Interviewer: A loop tryptophan marks one edge of this site on the L-amino acid N-acyltransferase YncA, beside helices bearing phenylalanines and basic residues.

The target sequence is: MEKITIRDVRKEDCPRIMELIQELAVYEKAPEAVTVTFEEFEAAGFGENPVWKAFAAVHTDNDQETIVGFALYYVRYSTWKGCRLYLEDLVVTESFRGKRIGHLLFERLFEEVREKKFNGINWQVLEWNEPAIRFYKKLNASFDPEWWNASIDF

The starting minibinder, 93 residues long, is: EEELVARSEEERAELARILLERLRRNGTDELWEAYVELLRALSDPDDDFDAFDDAALADPDSPEGQEKLRRWRERRARRAAAGEEPREIRIRV

The predicted pose of the binder on its target:
């Protein structure tokens, strides 16, 4: 019997999470954009000073489990509003899209906000991603286009 | 004692606004559960939410991205023409 469940990402899941991160980069035609090493990624989640936390979407078919998506966040501190959940990645592998898995991951993120008593949740969305924006508007999300996302790579 | 009802996208967004405002003033477990129930009810097959990081939409001029948006818009138009309605949400507060 097939089912999808959401659970915390564990250290042993990191190789599969990196596969999904690379799958997305290849799909976006930027395969060289992922420059973090596996060791750096793993330590950032499970090392001495963890930075990120993640939830896995697990597909189970006849006792065979496969991670088919994940949501990864870190804490963003707002000097006006306190600790907030910053969603860095929400990814579902292509063959499992259209099955509401992203919705299940987003539900888990709201439970995390409640459990950790975060003061809010933040993410980015491409301005032309009409389906995603329409979904977020139904949640009464706020959009602030006046702030540019500036960066310098070293 | 109050029951809030929402069906259309606009009504659901307004319900979300009301619940968030009430949560900010005096958050209760019931208000949190109401907001989460709204999130669960917003699952619309046409929203294509699973494409959160969809690379086809990273370039608005790409043929793949344009076709994906076209298909999404067509699915929504067909459901509207067929009179399909989202599930009504009733929240007691």
């Amino acid at each position: 019997m097939e089912k999808i469940t959401i659970r915390d990402v564990r250290k042993e899941d990191c190789p599969r999470i990196m596969e999904l991160i690379q799958e997305l980069a290849v799909y976006e035609k930027a395969p060289e954009a992922v420059t973090v090493t596996f060791e750096e990624f793993e330590a950032a989640g499970f090392g001495e000073n963890p930075v990120w936390k993640a939830f896995a979407a697990v597909h189970t078919d006849n006792d065979q489990e496969t991670i088919v998506g994940f949501a990864l966040y870190y804490v963003r501190y707002s000097t006006w509003k306190g600790c907030r959940l910053y969603l860095e990645d929400l990814v579902v592998t292509e063959s499992f899209r259209g099955k509401r898995i992203g919705h299940l991951l987003f539900e888990r993120l709201f439970e995390e906000v409640r459990e950790k008593k975060f003061n809010g949740i933040n993410w980015q969305v491409l301005e032309w991603n009409e389906p995603a924006i329409r979904f977020y508007k139904k949640l009464n999300a706020s959009f602030d286009p006046e702030w540019w996302n500036a960066s310098i790579d070293f | 004692e109050e029951e809030l009802v929402a069906r259309s996208e606009e009504e659901r967004a307004e319900l979300a606004r009301i619940l968030l405002e009430r949560l900010r003033r005096n958050g209760t477990d019931e208000l949190w559960e109401a907001y989460v129930e709204l999130l669960r009810a917003l699952s619309d097959p046409d929203d294509d939410f699973d494409a959160f990081d969809d690379a086809a939409l990273a370039d608005p001029d790409s043929p793949e991205g344009q076709e994906k948006l076209r298909r999404w818009r067509e699915r929504r138009a067909r459901r509207a023409a067929a009179g399909e309605e989202p599930r009504e949400i009733r929240i007691r507060v």

How do they meet?

Designer: Every structure and effect here comes from a computed prediction of the interface, with nothing measured. Binder helices 1 and 2 lie against target helices, a long loop reaches across to that tryptophan, the target's Trp128, and helix 3 covers the target's Pro131. Mutated residues are always the binder's, and their contact partners the target's.

Interviewer: The start is our current lead. Pro60 rests on Trp128, and Trp72 on Glu130, Pro131 and Arg134. What does Pro60Phe + Trp72Met do?

Designer: It scores far below the start, with no reliable binding pose. Both original rings may supply a close fit, but their effects can't be separated.

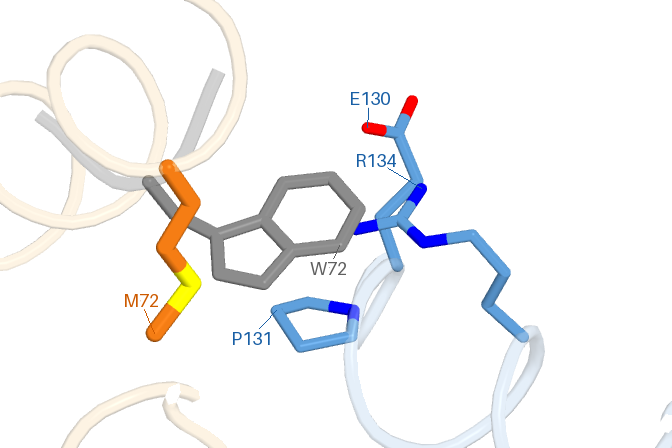
Trp72Met, with the old side chain in gray, the new one in orange, and target Glu130, Pro131 and Arg134 in blue. Throughout, dashed lines are the polar contacts of just the one model drawn; a bond that most other predictions lack is treated as absent in the text.

Interviewer: What about Val36Trp + Arg73Tyr? Val36 in helix 2 grazes Glu111, while Arg73 in helix 3 forms a salt bridge with Glu130.

Designer: The calculation strongly disfavors it and cannot place the binder with confidence. Tryptophan may crowd the helix contact, and tyrosine lacks the charge for that bridge.

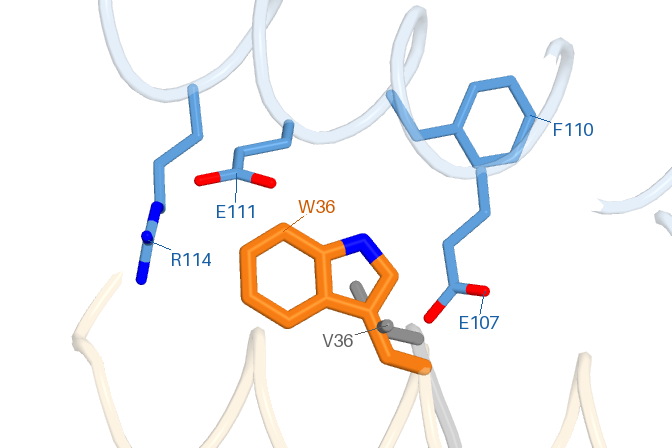
Val36Trp beside target Glu107, Phe110, Glu111 and Arg114.

Interviewer: In the loop, Ala51 hardly reaches Asn129, and Ala55 sits against Tyr27 and Glu28. How does Ala51Leu + Ala55Pro fare?

Designer: It scores above the start and becomes the current lead. Leu51 nestles among His103, Phe106 and Phe135, with a backbone hydrogen bond to Tyr136, while Pro55 meets Leu24, Tyr27 and Arg97. Filling an aromatic pocket and stiffening the loop could each help, apparently outweighing a lost salt bridge from binder Asp47 to target Lys138.

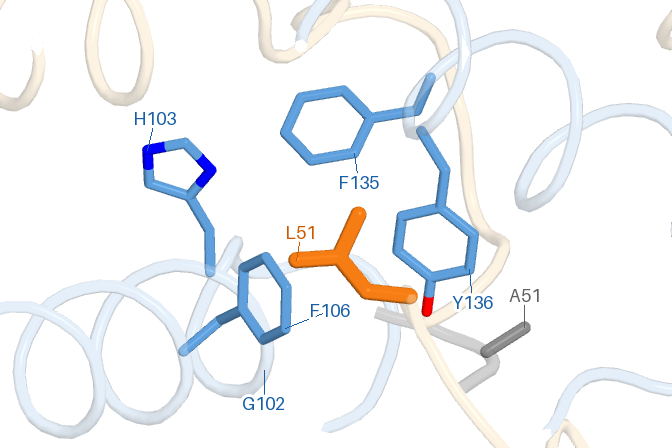
Ala51Leu among target His103, Phe106, Phe135 and Tyr136, with the old binder laid onto the new pose.

Interviewer: Arg17 in helix 1 touches Asn140, and Phe52 in the loop contacts Leu87, Leu90, Phe106 and Trp123. What happens with Arg17Met + Phe52His?

Designer: It is predicted to be very damaging, and no dependable pose emerges. Histidine is probably too polar for those hydrophobic neighbors, though the methionine may contribute.

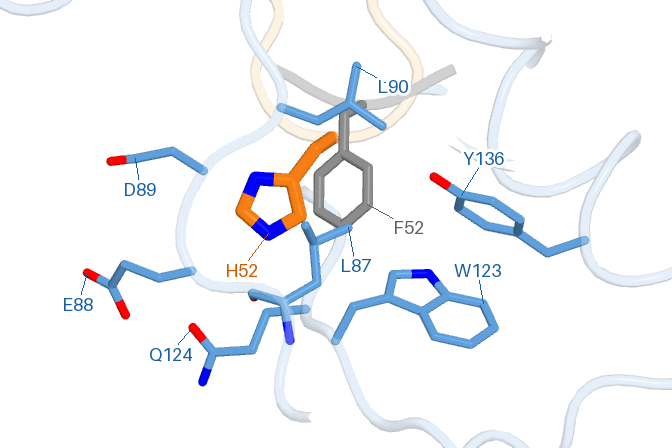
Phe52His near target Leu87, Leu90 and Trp123.

Interviewer: And Arg17Lys + Leu69Pro? That changes the same Asn140 contact, plus a helix 3 leucine lying on Pro131.

Designer: This mutant scores far below the current lead. Lys17 still reaches Asn140, but Pro69 only brushes Trp128. Proline lacks the backbone hydrogen a helix needs, so it may distort helix 3.

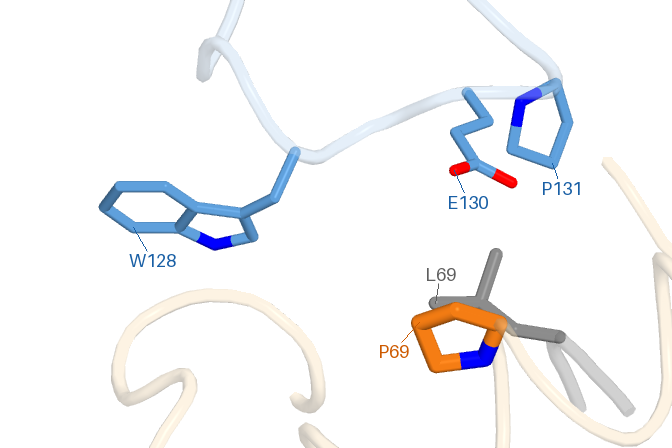
Leu69Pro with target Trp128, Glu130 and Pro131.

Interviewer: Val36Leu + Leu69Gln replaces the valine grazing Glu111 and that leucine on Pro131. How does it compare?

Designer: It is favored by the calculation and takes over as the current lead. Leu36 lies against Phe110 and Glu111, and Gln69 hydrogen bonds to the backbone of Trp128 and Glu130. Leucine's longer reach or the new polar bonds could explain the gain.

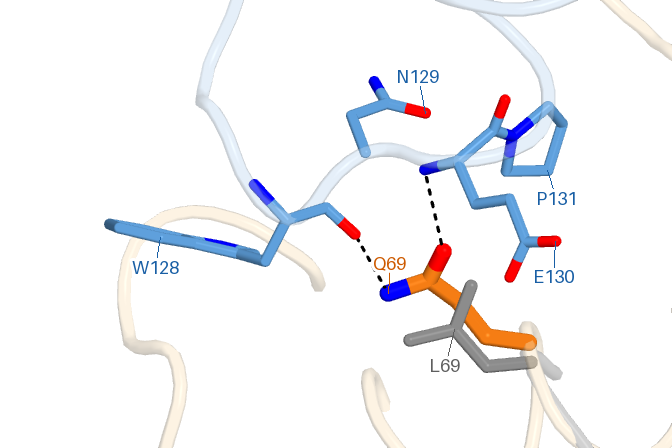
Leu69Gln beside target Trp128, Asn129, Glu130 and Pro131.

Interviewer: Glu9 in helix 1 pairs with Arg134 and touches Lys138, and Gln69 has those backbone bonds. What of Glu9Asp + Gln69Leu?

Designer: The pair is predicted to be advantageous, and both mutations carry forward. Asp9 keeps the same partners, Leu69 returns to Pro131, and binder Asp47 gains a salt bridge to target Arg134. The glutamine's bonds are evidently dispensable. The shorter acid may suit this basic patch better, though it isn't tested alone.

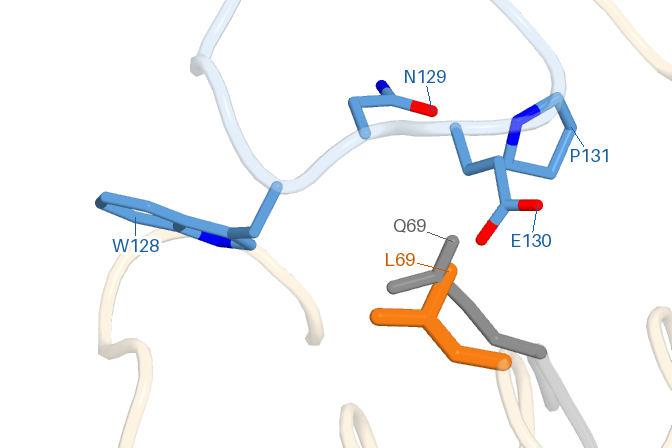
Gln69Leu beside target Trp128, Glu130 and Pro131.

Interviewer: Asp44Tyr + Leu57Ala alters the loop. Asp44 skims Arg100, while Leu57 leans on Asn129 and hydrogen bonds through its backbone to Trp128. What follows?

Designer: It scores far below the current lead. Tyr44 finds no stable partner, and Ala57 keeps only a faint contact with Trp128. The leucine side chain may hold its backbone in position for that bond.

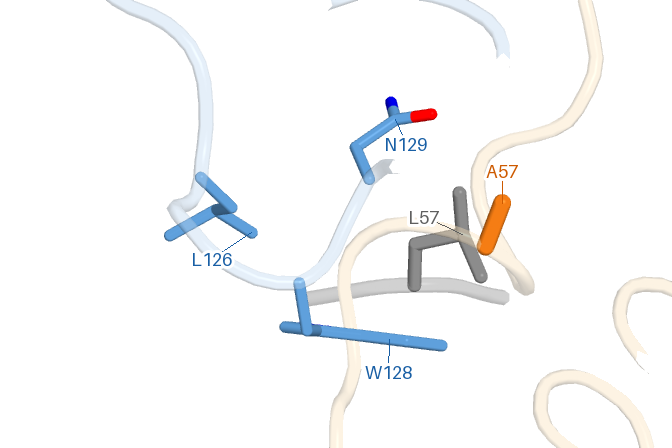
Leu57Ala near target Leu126, Trp128 and Asn129.

Interviewer: What about Leu57Phe + Leu69Met, changing that same loop leucine and the one on Pro131?

Designer: The calculation disfavors it. Phe57 shifts to Pro131 and loses the Trp128 bond, while Met69 spreads along Trp128 through Pro131. Binder Asp50 also loses its bond to the backbone of target Arg100. Broader packing seemingly fails to repay the lost hydrogen bonds.

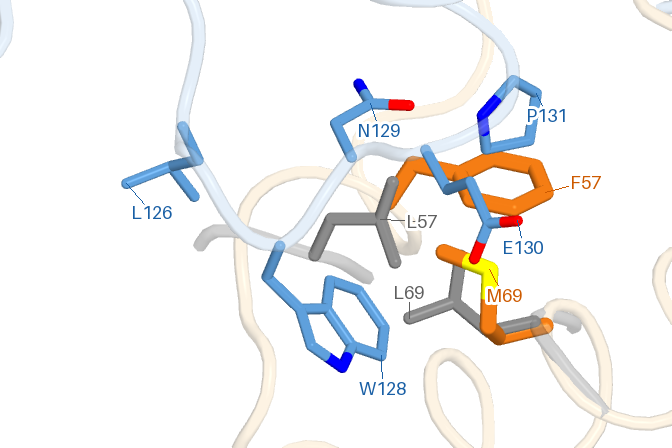
Leu69Met and Leu57Phe with target Trp128, Asn129, Glu130 and Pro131.

Interviewer: Ala13 in helix 1 lightly contacts Lys137, Lys138 and Asn140, and Leu36 sits on Phe110 and Glu111. How does Ala13Leu + Leu36Pro do?

Designer: It is predicted to be severely damaging, leaving the binder's placement uncertain. Proline within helix 2 is a plausible cause, although a larger residue at 13 could also crowd the interface.

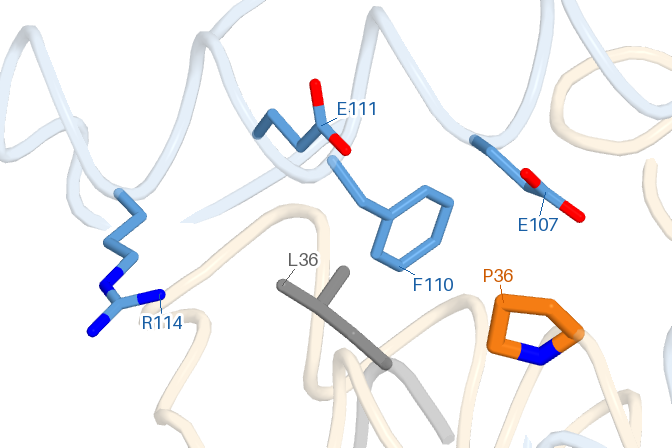
Leu36Pro near target Phe110 and Glu111, with the mutant laid onto the earlier design's pose.

Interviewer: Asp9Glu + Leu36Tyr changes that leucine too, along with the acid facing Arg134 and Lys138. Where does it land?

Designer: It scores far below the current lead. Glu9 keeps the Arg134 bridge but leaves Lys138, and Tyr36 touches Phe110, Glu111 and Arg114. Binder Arg12 and Ala16 lose contacts too, so the bulky ring may displace helix 1. Other contacts are gained, however, making that reading tentative.

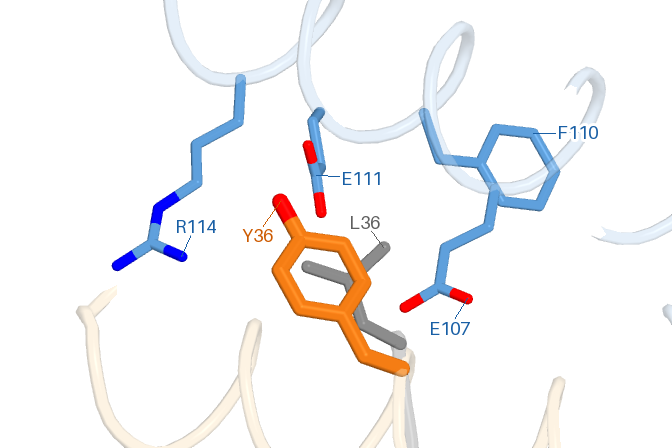
Leu36Tyr beside target Phe110, Glu111 and Arg114.

Interviewer: And Asp9Val + Arg17Ser, replacing the acid that pairs with Arg134 and the arginine on Asn140?

Designer: That mutant is disfavored. Val9 still touches Arg134 and Lys138 but cannot form a salt bridge, and Ser17 scarcely reaches Asn140. Lost charge and lost reach may both matter.

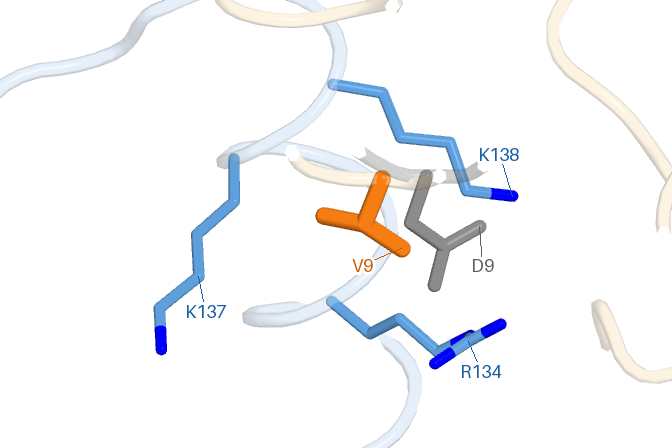
Asp9Val with target Arg134, Lys137 and Lys138.

Interviewer: Arg40 in helix 2 lies against Glu107, and Asp50 in the loop hydrogen bonds to the backbone of Gly98 and Arg100. What does Arg40Tyr + Asp50Trp give?

Designer: The calculation heavily disfavors it. Tyr40 stays on Glu107, but Trp50 moves to His103 and Phe135, and binder Leu51 loses target Phe106. Tryptophan probably removes a polar anchor and competes for the leucine's pocket.

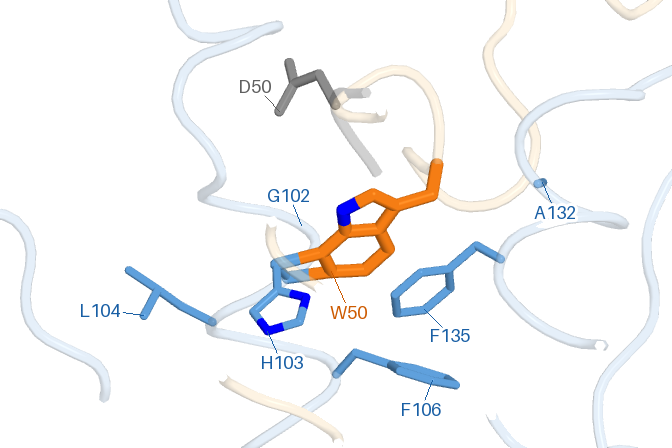
Asp50Trp near target His103, Phe106 and Phe135, with the old binder laid onto the new pose.

Interviewer: Pro55 contacts Leu24, Tyr27, Glu28 and Arg97, and Asp9 faces Arg134 and Lys138. How about Asp9Glu + Pro55Phe?

Designer: It scores below the current lead. Glu9 keeps both partners, Phe55 loses Glu28, and binder Asp47 no longer bridges to target Arg134. The loop may miss proline's rigidity, or the longer acid may disturb the neighboring charge pair.

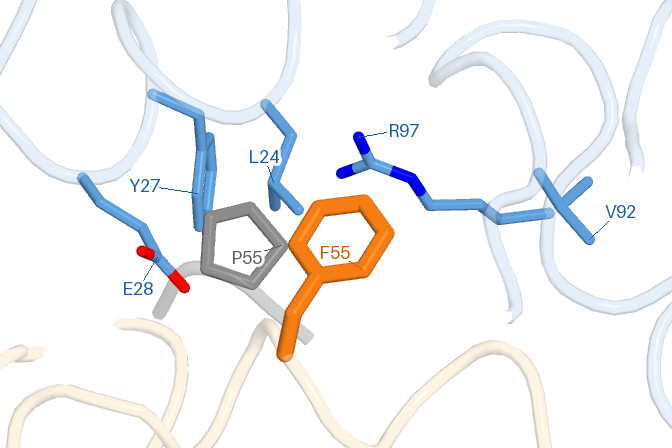
Pro55Phe among target Leu24, Tyr27, Glu28 and Arg97.

Interviewer: Trp32 in helix 2 covers Val113 and Arg114, and Trp72 covers Glu130, Pro131 and Arg134. What is expected of Trp32Tyr + Trp72Ala?

Designer: It is predicted to be highly damaging, with no trustworthy pose. Both mutants that replace Trp72 behave this way, suggesting its broad ring matters, but each carries another mutation.

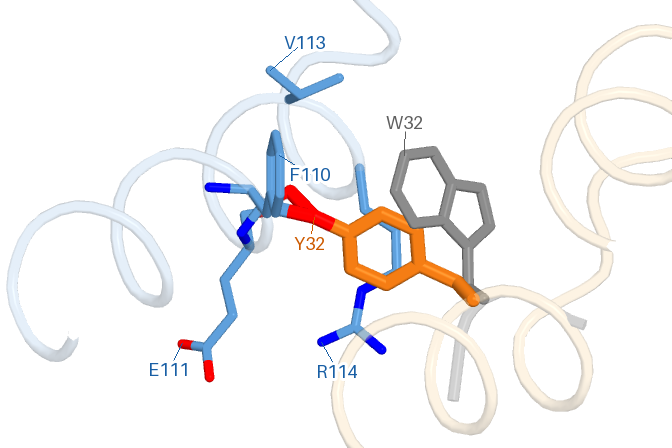
Trp32Tyr beside target Phe110, Val113 and Arg114.

Interviewer: Consider Ala13Pro + Asp53Gln. Ala13 skims Lys137, Lys138 and Asn140, while Asp53 in the loop hydrogen bonds to the Leu90 backbone, close to the like charge of Asp89.

Designer: It is disfavored by the calculation. Pro13 presses on Lys137 and Lys138, but Gln53 only grazes Leu90 and Tyr136. Losing the bonds to the target strand may cost more than relieving the repulsion gains, and proline could also strain helix 1.

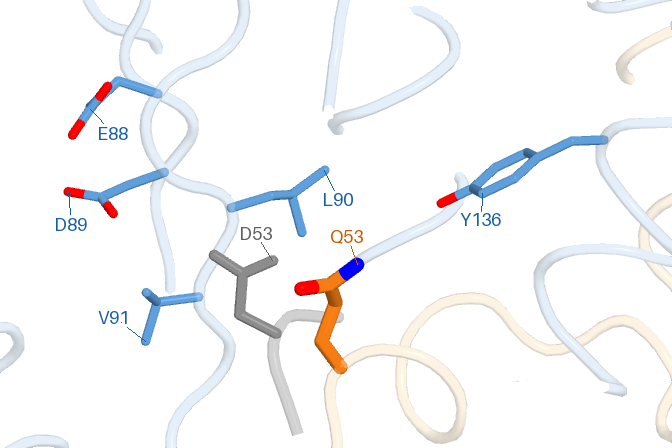
Asp53Gln near target Asp89, Leu90 and Tyr136.

Interviewer: Ala16 in helix 1 sits against Leu139 and Asn140, and Phe49 in the loop against Pro131, Ala132 and Phe135. What about Ala16Leu + Phe49Arg?

Designer: It scores far below the current lead, and its pose is unresolved. Arginine would bring charge onto a nonpolar patch, while leucine may not fit where alanine does.

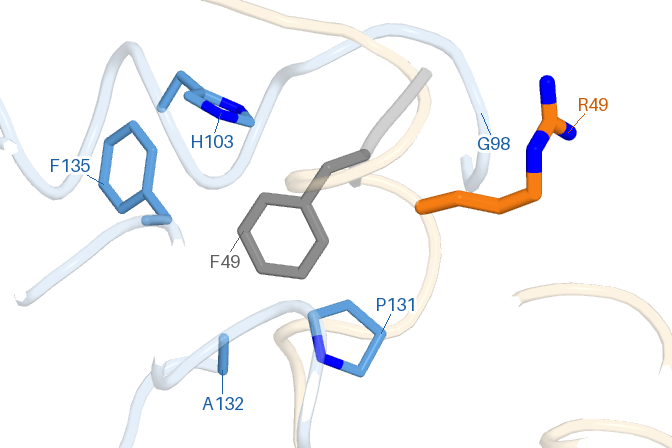
Phe49Arg near target Pro131, Ala132 and Phe135, with the mutant laid onto the earlier design's pose.

Interviewer: Which design ranks highest overall?

Designer: The one carrying Glu9Asp + Val36Leu + Ala51Leu + Ala55Pro, with leucine back at 69. It scores far above the start, and its interface is confidently predicted.

Its sequence is: EEELVARSDEERAELARILLERLRRNGTDELWEAYLELLRALSDPDDDFDLFDDPALADPDSPEGQEKLRRWRERRARRAAAGEEPREIRIRV

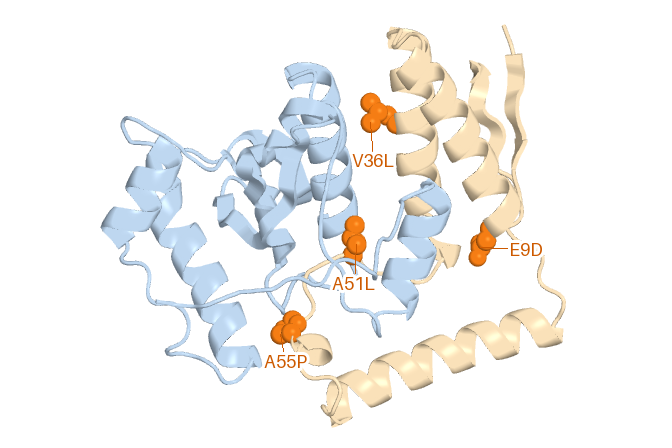
The whole complex, with the target pale blue, the binder pale orange, and the side chains that differ from the start as orange spheres.

Interviewer: So what does this target want from a binder?

Designer: The mutations come in pairs, so single-position preferences are inferences. The predictions favor nonpolar side chains of fitting size: Leu51 in the pocket by target His103 and Phe106, Phe49 on target Phe135, and Leu36 on target Phe110. Around these, they favor keeping the binder's Pro55, Leu69 and the rings of Trp32, Phe52 and Trp72.

They also favor short acids, with Asp9 facing target Arg134 and Asp50 and Asp53 bonding to exposed target backbone, and Leu57 holding its backbone bond to target Trp128. They argue against prolines within the binder's helices, large aromatics at 36 or 50, polar replacements at 49 or 52, and trading the loop's hydrogen bonds for extra bulk.